The target is a DUF2285 domain-containing protein from Alphaproteobacteria: MPRDGELPTTASPTDERIEGQPFATAEEAWFWLMRWRRAWLDGARFRAGRSDRPRPCEPVDILRVVDRLYRARRLDREHLAVLGHYGRRDMPPSPRRPAEYRASRLWAEAMERLDGALRLKGLVA

The starting binder is a 115-residue nanobody: QLQLVESGGGLVQAGGSMRLSCAASRNISFLTMGWHRQAPGKQRELVAKIVGGTPDYADSVKGRFTISRDNTKNTVYLQMNSLKVEDTAVYYCAAKFLPFDETYWGQGTQVTVSS

The two are predicted to dock like this:
């Protein structure tokens, strides 16, 4: 029950500001970004549905990290190809499928490096 | 269905300034936006790009050109100062979603720098 008429009274103790919930993993962040991309391609507005929580960033913030890692040679073209292919599929490569084994290793490397960078920015818990 | 429409080109004297605009039909706040140019008989080359708020420039235009964007208008700008005859080209707006290689292009706007 919202109380929009309540005055934001003075002298309230300062609580930690809620800025949105960090991602649990870089993989969660990546697939969140891929959902954002799919909505954009379809011309639909990205909507906060029941499964979309407020996040502490915009999609561009994740892309900026990926671009920085690529420029620093911490990701290469094979990593980007795997990120794109399996991001589009909305499912990571499986190390249990022989045809996907190399992709699964590249995915794991990309996720490790992305996780480290996102954690430093407070985007992954 | 992303459409990019460039405007602002034309004729300008060397040493002059010009601002190009690129209006997008959809939200572009999460895309890598850029400007490319193609002079007669040459290959299309990157001039400037911006990822979020972080710009990057070709060496030939650093210090003279500024890329920026206004997300409330879905518009990207290229401010071009100290123009030289060699800046004469068709300028194209481009949009890209990393890590995908797909690039969305505008139709281009002619910039002609006279001596």
């Amino acid at each position: 029950m919202p109380r929009d008429g309540e005055l934001p009274t003075t002298a309230s103790p300062t609580d930690e500001r809620i800025e949105g919930q960090p991602f649990a993993t870089a993989e969660e962040a990546w697939f969140w970004l891929m959902r954002w991309r799919r909505a954009w391609l379809d011309g639909a507005r990205f909507r906060a549905g029941r499964s979309d929580r407020p996040r502490p960033c915009e999609p561009v913030d994740i892309l900026r990290v990926v671009d920085r890692l690529y420029r620093a040679r911490r990701l290469d073209r094979e990593h980007l190809a795997v990120l794109g292919h399996y991001g589009r599929r909305d499912m990571p490569p499986s190390p249990r499928r022989p045809a996907e084994y190399r992709a699964s290793r590249l995915w794991a490397e990309a996720m490790e490096r992305l996780d480290g960078a996102l954690r430093l920015k407070g985007l992954v818990a | 269905q992303l459409q990019l429409v460039e405007s602002g080109g034309g004729l300008v004297q060397a040493g002059g300034s010009m601002r190009l605009s690129c209006a997008a039909s959809r939200n572009i706040s999460f895309l890598t936006m850029g400007w490319h140019r193609q002079a007669p008989g040459k290959q299309r080359e990157l001039v400037a790009k911006i990822v979020g708020g972080t710009p990057d420039y070709a060496d030939s235009v650093k210090g003279r050109f500024t890329i920026s964007r206004d997300n409330t208008k879905n518009t990207v700008y290229l401010q071009m100062n100290s123009l030289k005859v060699e800046d004469t080209a068709v300028y194209y707006c481009a949009a890209k979603f990393l890590p995908f290689d797909e690039t969305y292009w505008g139709q281009g706007t002619q910039v002609t720098v006279s001596s």

The site is mostly helical, with residues numbered sequentially along each chain. The binder's CDR1 loop lies against target W36 and W40, CDR2 faces the charged R64, D67 and R71, and CDR3 reaches W30, M34, R37 and L80.

Every structure and effect on binding here comes from computation, not experiment. Each mutant is built on and compared with the template, the best design so far.

## N27Y

Is N27Y a predicted gain, a loss, or neutral for binding? Neutral. This CDR1 position hydrogen-bonds to target W40 through its backbone, which tyrosine does just as asparagine does. The template keeps N27.

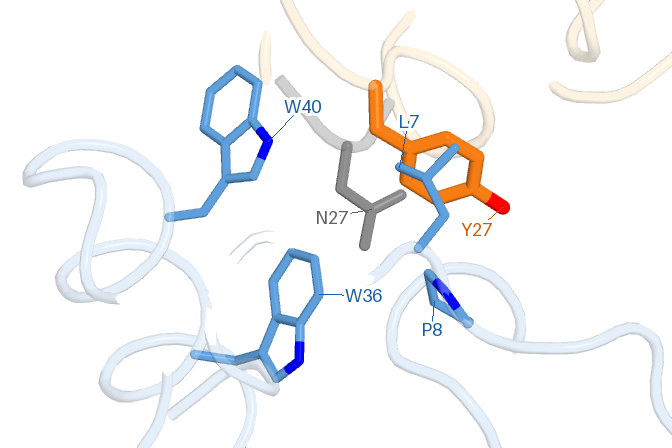
N27Y, with the old side chain gray, the new one orange, and target L7, P8, W36 and W40 blue. The close-ups each come from a single predicted structure, whose polar contacts are dashed; a bond that most other predictions lack is treated as absent in the text.

## G52Y and G53Y

Are G52Y and G53Y predicted to strengthen or weaken binding? Neither, so both glycines stay. In CDR2, G52 only grazes target V60 and R64, while Y52 rests against both and L63. Y53 finds no lasting partner. Added contact need not improve a design.

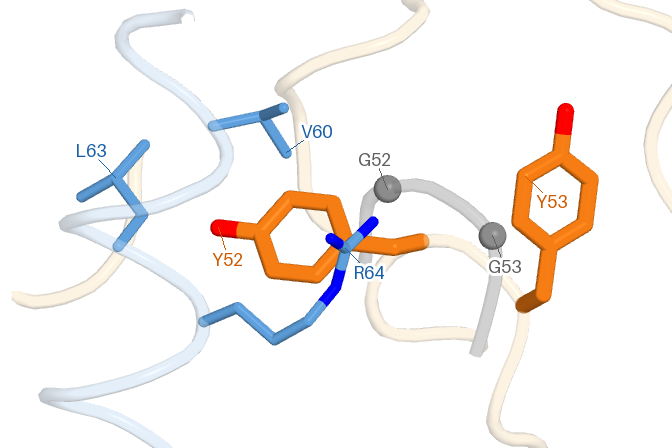
G52Y and G53Y beside target V60, L63 and R64.

## V51I and L98E

Would you expect V51I with L98E to enhance affinity, reduce it, or leave it alone? It is modelled as neutral, and the template stands. I51 gives up valine's packing against target R64, and E98 loses leucine's contact with target D67, plausibly through charge repulsion. The contacts do not explain why this costs so little.

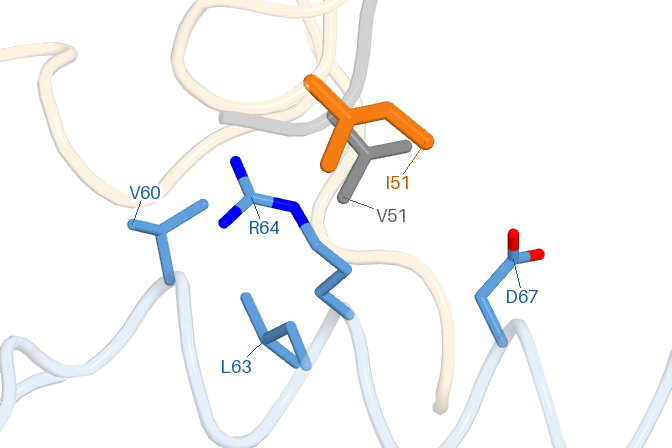
V51I beside target V60, L63, R64 and D67.

## P99A

Is P99A a gain, a loss, or neutral? Neutral in the prediction, so proline stays. Its ring lies against target W30, L80 and L83, whereas alanine just brushes L80. Neighbors may compensate: binder L98 picks up target W30 and L63, and binder D101 forms a salt bridge with R37.

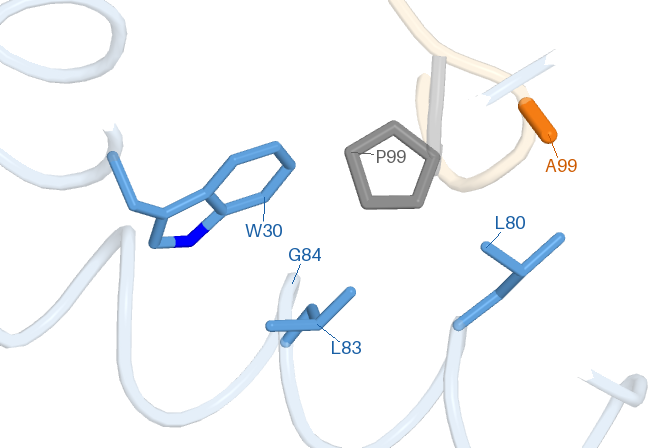
P99A beside target W30, L80, L83 and G84.

## F30Y and F97W

Should F30Y with F97W strengthen or weaken binding? The pair is predicted to strengthen it and enters the template. The binder shifts, with Y30 keeping target W36 and trading W40 for P59. Where F97 meets target R37 and L63, W97 spans L33, W36, R37 and W40. The larger ring plausibly suits this broad helical face, though neither substitution can be credited alone.

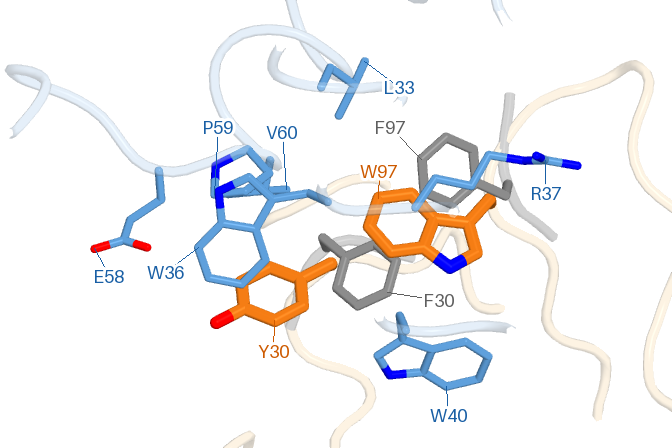
F30Y and F97W among target L33, W36, R37, W40 and P59.

## N27L and D101E

Is N27L with D101E affinity-enhancing, affinity-reducing, or neutral? Affinity-reducing, as modelled, and neither is kept. L27 preserves the backbone hydrogen bond to target W40. D101 pairs with target R37, and the longer E101 reaches R88 too. Binder L98 trades target L63 for M34, and binder F100 loses W30, so disturbed packing may outweigh the extra salt bridge.

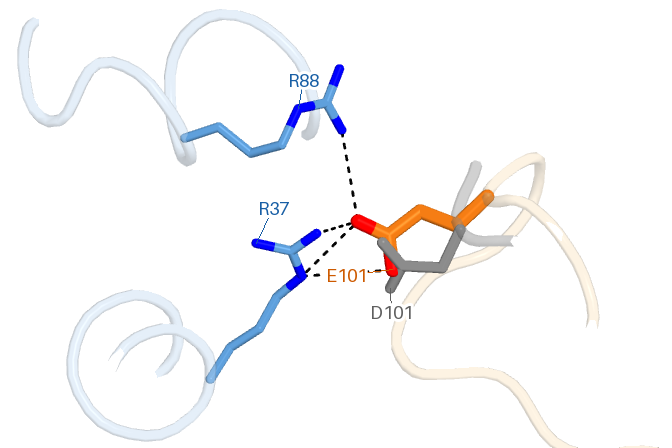
D101E with target R37 and R88.

## L31M and T32V

Do L31M and T32V bring a gain, a loss, or no change? A predicted loss, leaving the template unchanged. M31 meets target W40 as leucine does, but V32 loses threonine's light touch on L63. The binder resettles, and its V51 leaves target L63 and R64, which new CDR3 contacts apparently fail to offset.

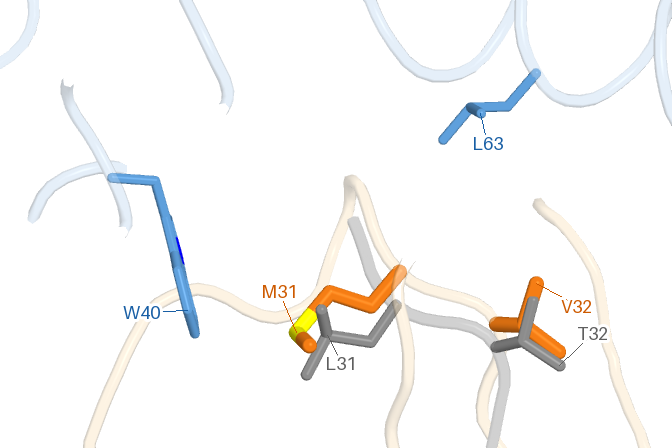
L31M and T32V with target W40 and L63.

## R26V and W97E

Will R26V with W97E strengthen or weaken binding? It is predicted to weaken it greatly and is set aside. In the template, R26 lies against target W40 and hydrogen-bonds to its backbone, while W97 covers L33, W36, R37 and W40. The mutant cannot be placed reliably, so its contacts are unknown, but losing both large side chains probably undermines this patch.

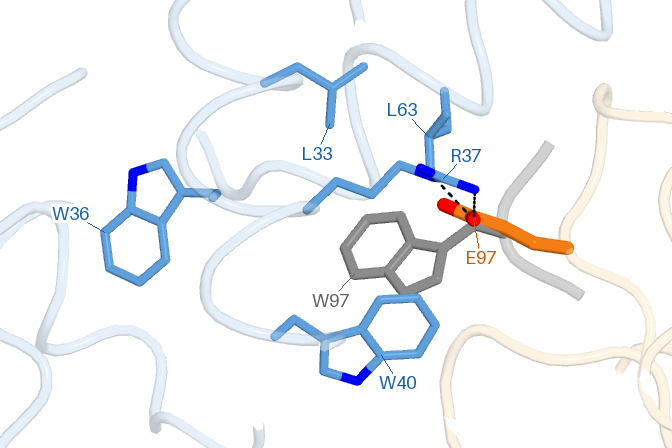
W97E with target L33, W36, R37, W40 and L63.

## L31Y and Y104A

Does L31Y with Y104A enhance affinity, reduce it, or neither? Computed affinity falls sharply, and the template stands. Y31 retains leucine's contact with target W40, while A104 loses tyrosine's glancing contact with W40 and L41. Binder L2's packing and N27's hydrogen bond to W40 also disappear, suggesting that the arrangement around this tryptophan matters.

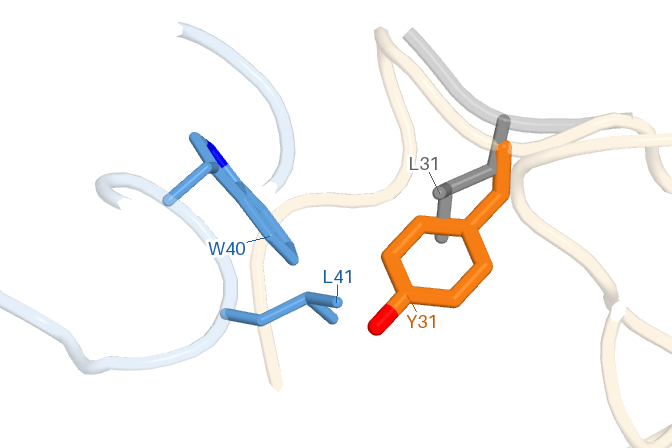
L31Y beside target W40 and L41.

## K49Y

Is K49Y a gain, a loss, or neutral? A predicted gain, and it joins the template. K49 forms a salt bridge with target D67 but sits near the likewise positive R71. Tyrosine hydrogen-bonds to both and rests against D67. A neutral polar side chain probably suits these mixed charges because it engages one without repelling the other.

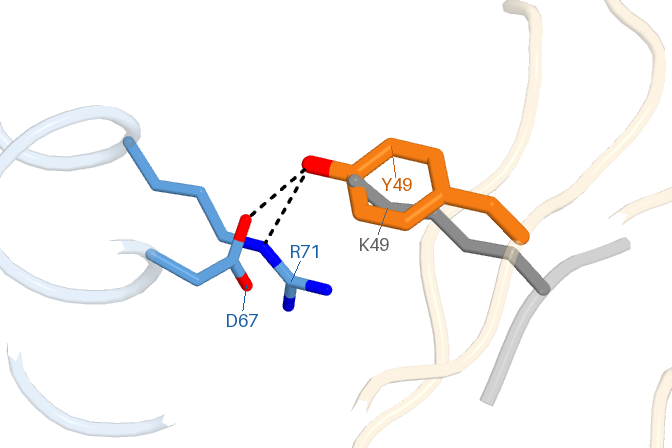
K49Y with target D67 and R71.

## Y49F and L98M

Are Y49F and L98M predicted to strengthen or weaken binding? To weaken it greatly, so neither is kept. Without the hydroxyl, F49 loses the hydrogen bonds to target D67 and R71. M98 keeps target W30 but exchanges M34 and R37 for L63, and the binder moves. The missing hydroxyl is a plausible cause, though not an isolated one.

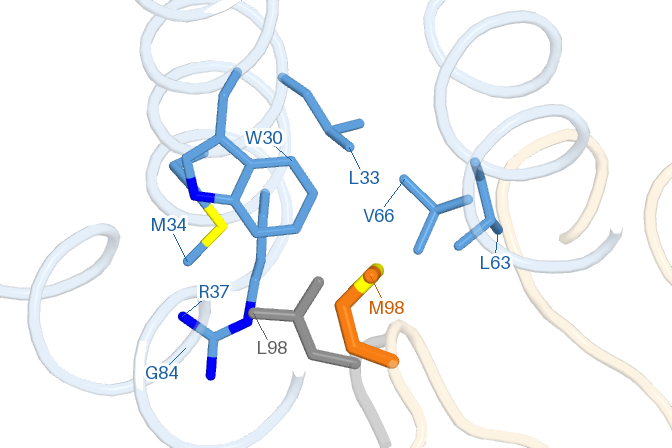
L98M among target W30, M34, R37 and L63.

## D56T and F100L

Is D56T with F100L affinity-enhancing, affinity-reducing, or neutral? Affinity-enhancing in the prediction, and both carry forward. T56 surrenders aspartate's salt bridge with target R71 and only skims D67 and R71. L100 touches target L80 and A81, just as F100 does. These contacts leave the improvement unexplained.

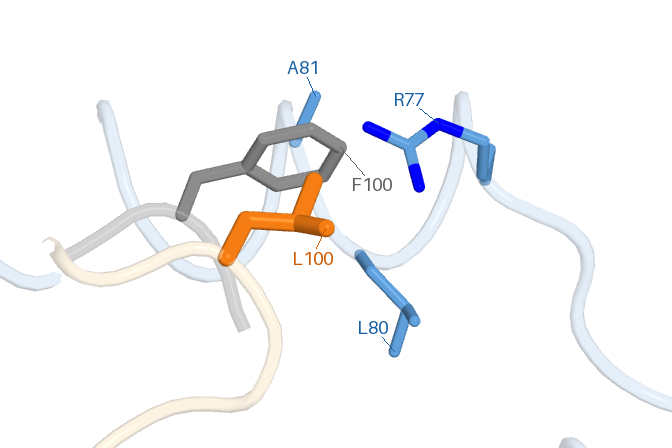
F100L beside target R77, L80 and A81.

## G52L

Does G52L give a gain, a loss, or no change? A large predicted loss, so glycine stays. Leucine presses against target V60 and R64, which glycine hardly reaches, and binder V51 loses target L63. Size alone cannot explain this, since tyrosine is tolerated here alongside G53Y in an earlier template. Leucine may unseat its neighbor in the present arrangement.

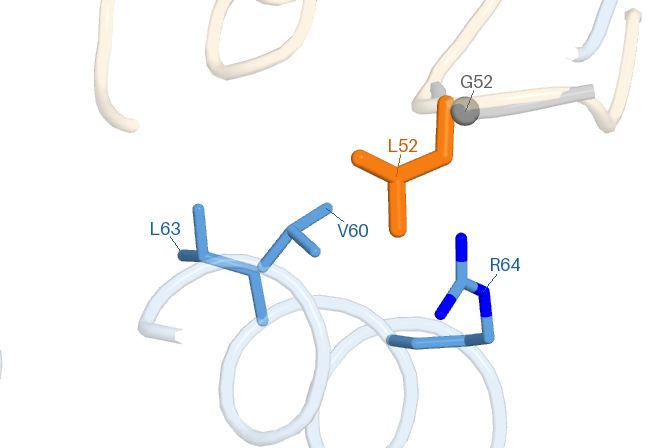
G52L near target V60, L63 and R64, with the old binder laid onto the new pose.

## V51L and G52N

Should V51L with G52N strengthen or weaken binding? It is predicted to weaken it severely and is dropped. L51 keeps valine's contacts with target L63, R64 and D67 and adds V60. N52 settles against target V60 and hydrogen-bonds to D61. The richer contacts do not account for the loss, though loop strain is possible.

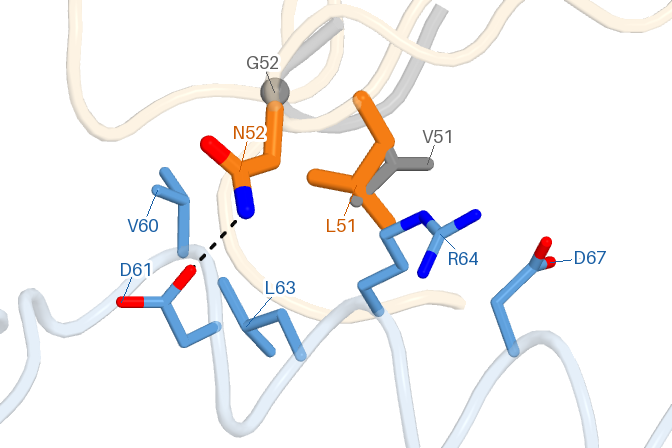
V51L and G52N with target V60, D61, L63, R64 and D67.

## Y30F and P99A

Do Y30F and P99A enhance affinity, reduce it, or neither? They greatly reduce modelled affinity, and the template stands. F30 keeps target W36 but leaves P59 for W40, V60 and L63. A99 exchanges proline's contact with target L80 for a backbone hydrogen bond to D67. The binder shifts, and its Y49 loses D67. The earlier neutrality of P99A casts suspicion on Y30F, although the template has since changed.

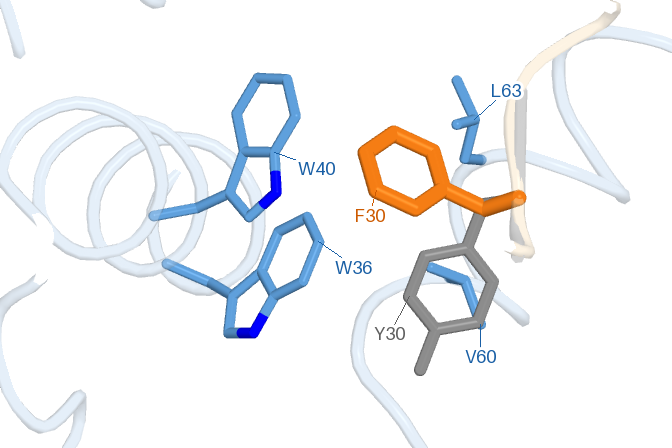
Y30F near target W36, W40, V60 and L63, with the old binder laid onto the new pose.

## R26H and Y49L

Is R26H with Y49L a gain, a loss, or neutral? A large predicted loss, with no trustworthy placement of the mutant, so neither is kept. R26 holds target W40 and Y49 holds target D67, each by packing and a hydrogen bond. Histidine's shorter reach and leucine's lack of a hydroxyl may loosen both regions at once.

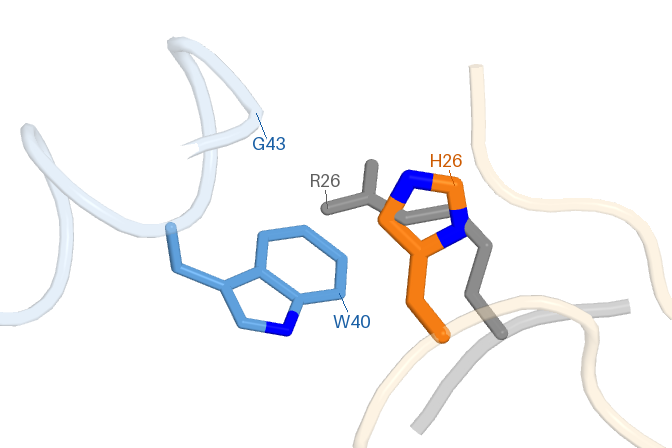
R26H with target W40 and G43.

## N27L

Is N27L alone predicted to strengthen or weaken binding? Neither, and N27 stays. The backbone hydrogen bond to target W40 again survives a change of side chain. This points toward D101E as the cause of the earlier paired loss, though that comparison uses another template.

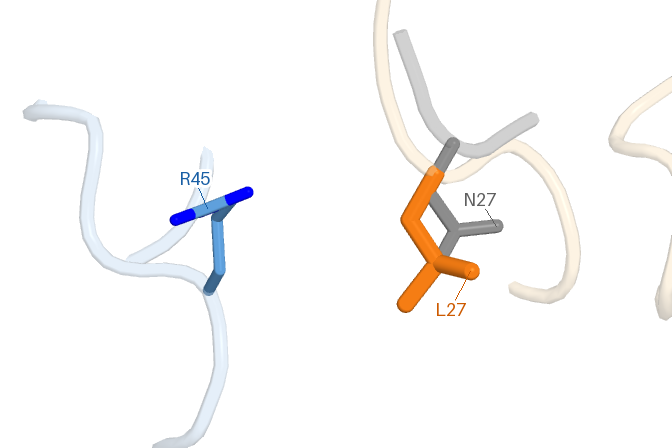
N27L with target R45.

## V51R and G52D

Is V51R with G52D affinity-enhancing, affinity-reducing, or neutral? Strongly affinity-reducing, as computed, and the template stands. R51 replaces valine's packing against target L63, R64 and D67 with a salt bridge to D67, placing positive charge near R71 much as K49 does. D52 only grazes target R64. The binder moves and its Y49 loses the hydrogen bond to D67, so the new charge pair may cost more than it supplies.

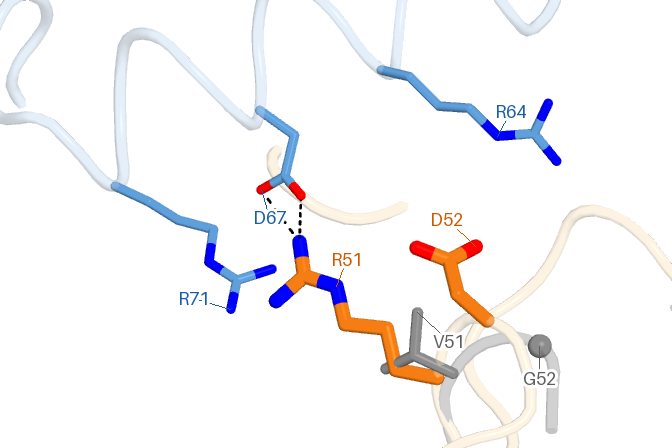
V51R and G52D near target R64, D67 and R71, with the old binder laid onto the new pose.

## What this target wants

The best design carries F30Y, K49Y, D56T, F97W and F100L, and is predicted to bind far better than the start, with a confidently modelled interface: QLQLVESGGGLVQAGGSMRLSCAASRNISYLTMGWHRQAPGKQRELVAYIVGGTPTYADSVKGRFTISRDNTKNTVYLQMNSLKVEDTAVYYCAAKWLPLDETYWGQGTQVTVSS

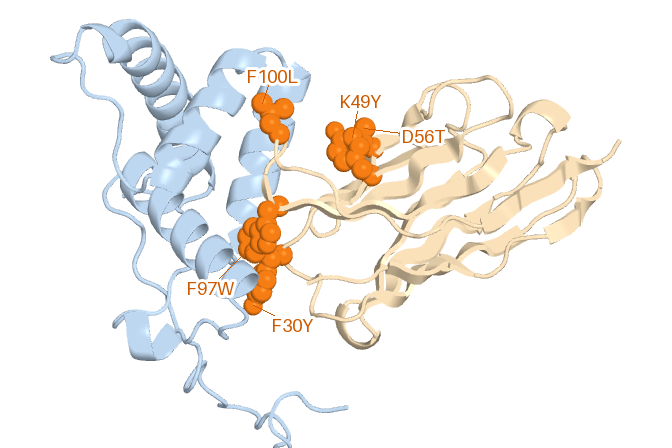
The whole final complex, with the target pale blue, the binder pale orange, and side chains that differ from the start as orange spheres.

The predictions favor enclosing target W40 with binder L2, R26, L31 and W97, while Y30 meets target W36 and P59. Tyrosine at 30 and tryptophan at 97 are supported as a pair. Position 27 works through its backbone and accepts different side chains.

Opposite target D67 and R71, they favor an uncharged hydrogen-bonding tyrosine at 49, the only improvement traced to a single substitution, with compact V51 and G52 nearby. In CDR3, nonpolar L98, P99 and L100 cover target W30, M34, L80 and A81, while binder D101 pairs with R37 and R88. L100 is favored together with T56.

The predictions argue against positive charge near target R71, stripping the hydroxyls from binder Y30 or Y49, disturbing the cluster around target W40, and leucine, asparagine or aspartate at binder position 52, although most of these warnings rest on paired substitutions.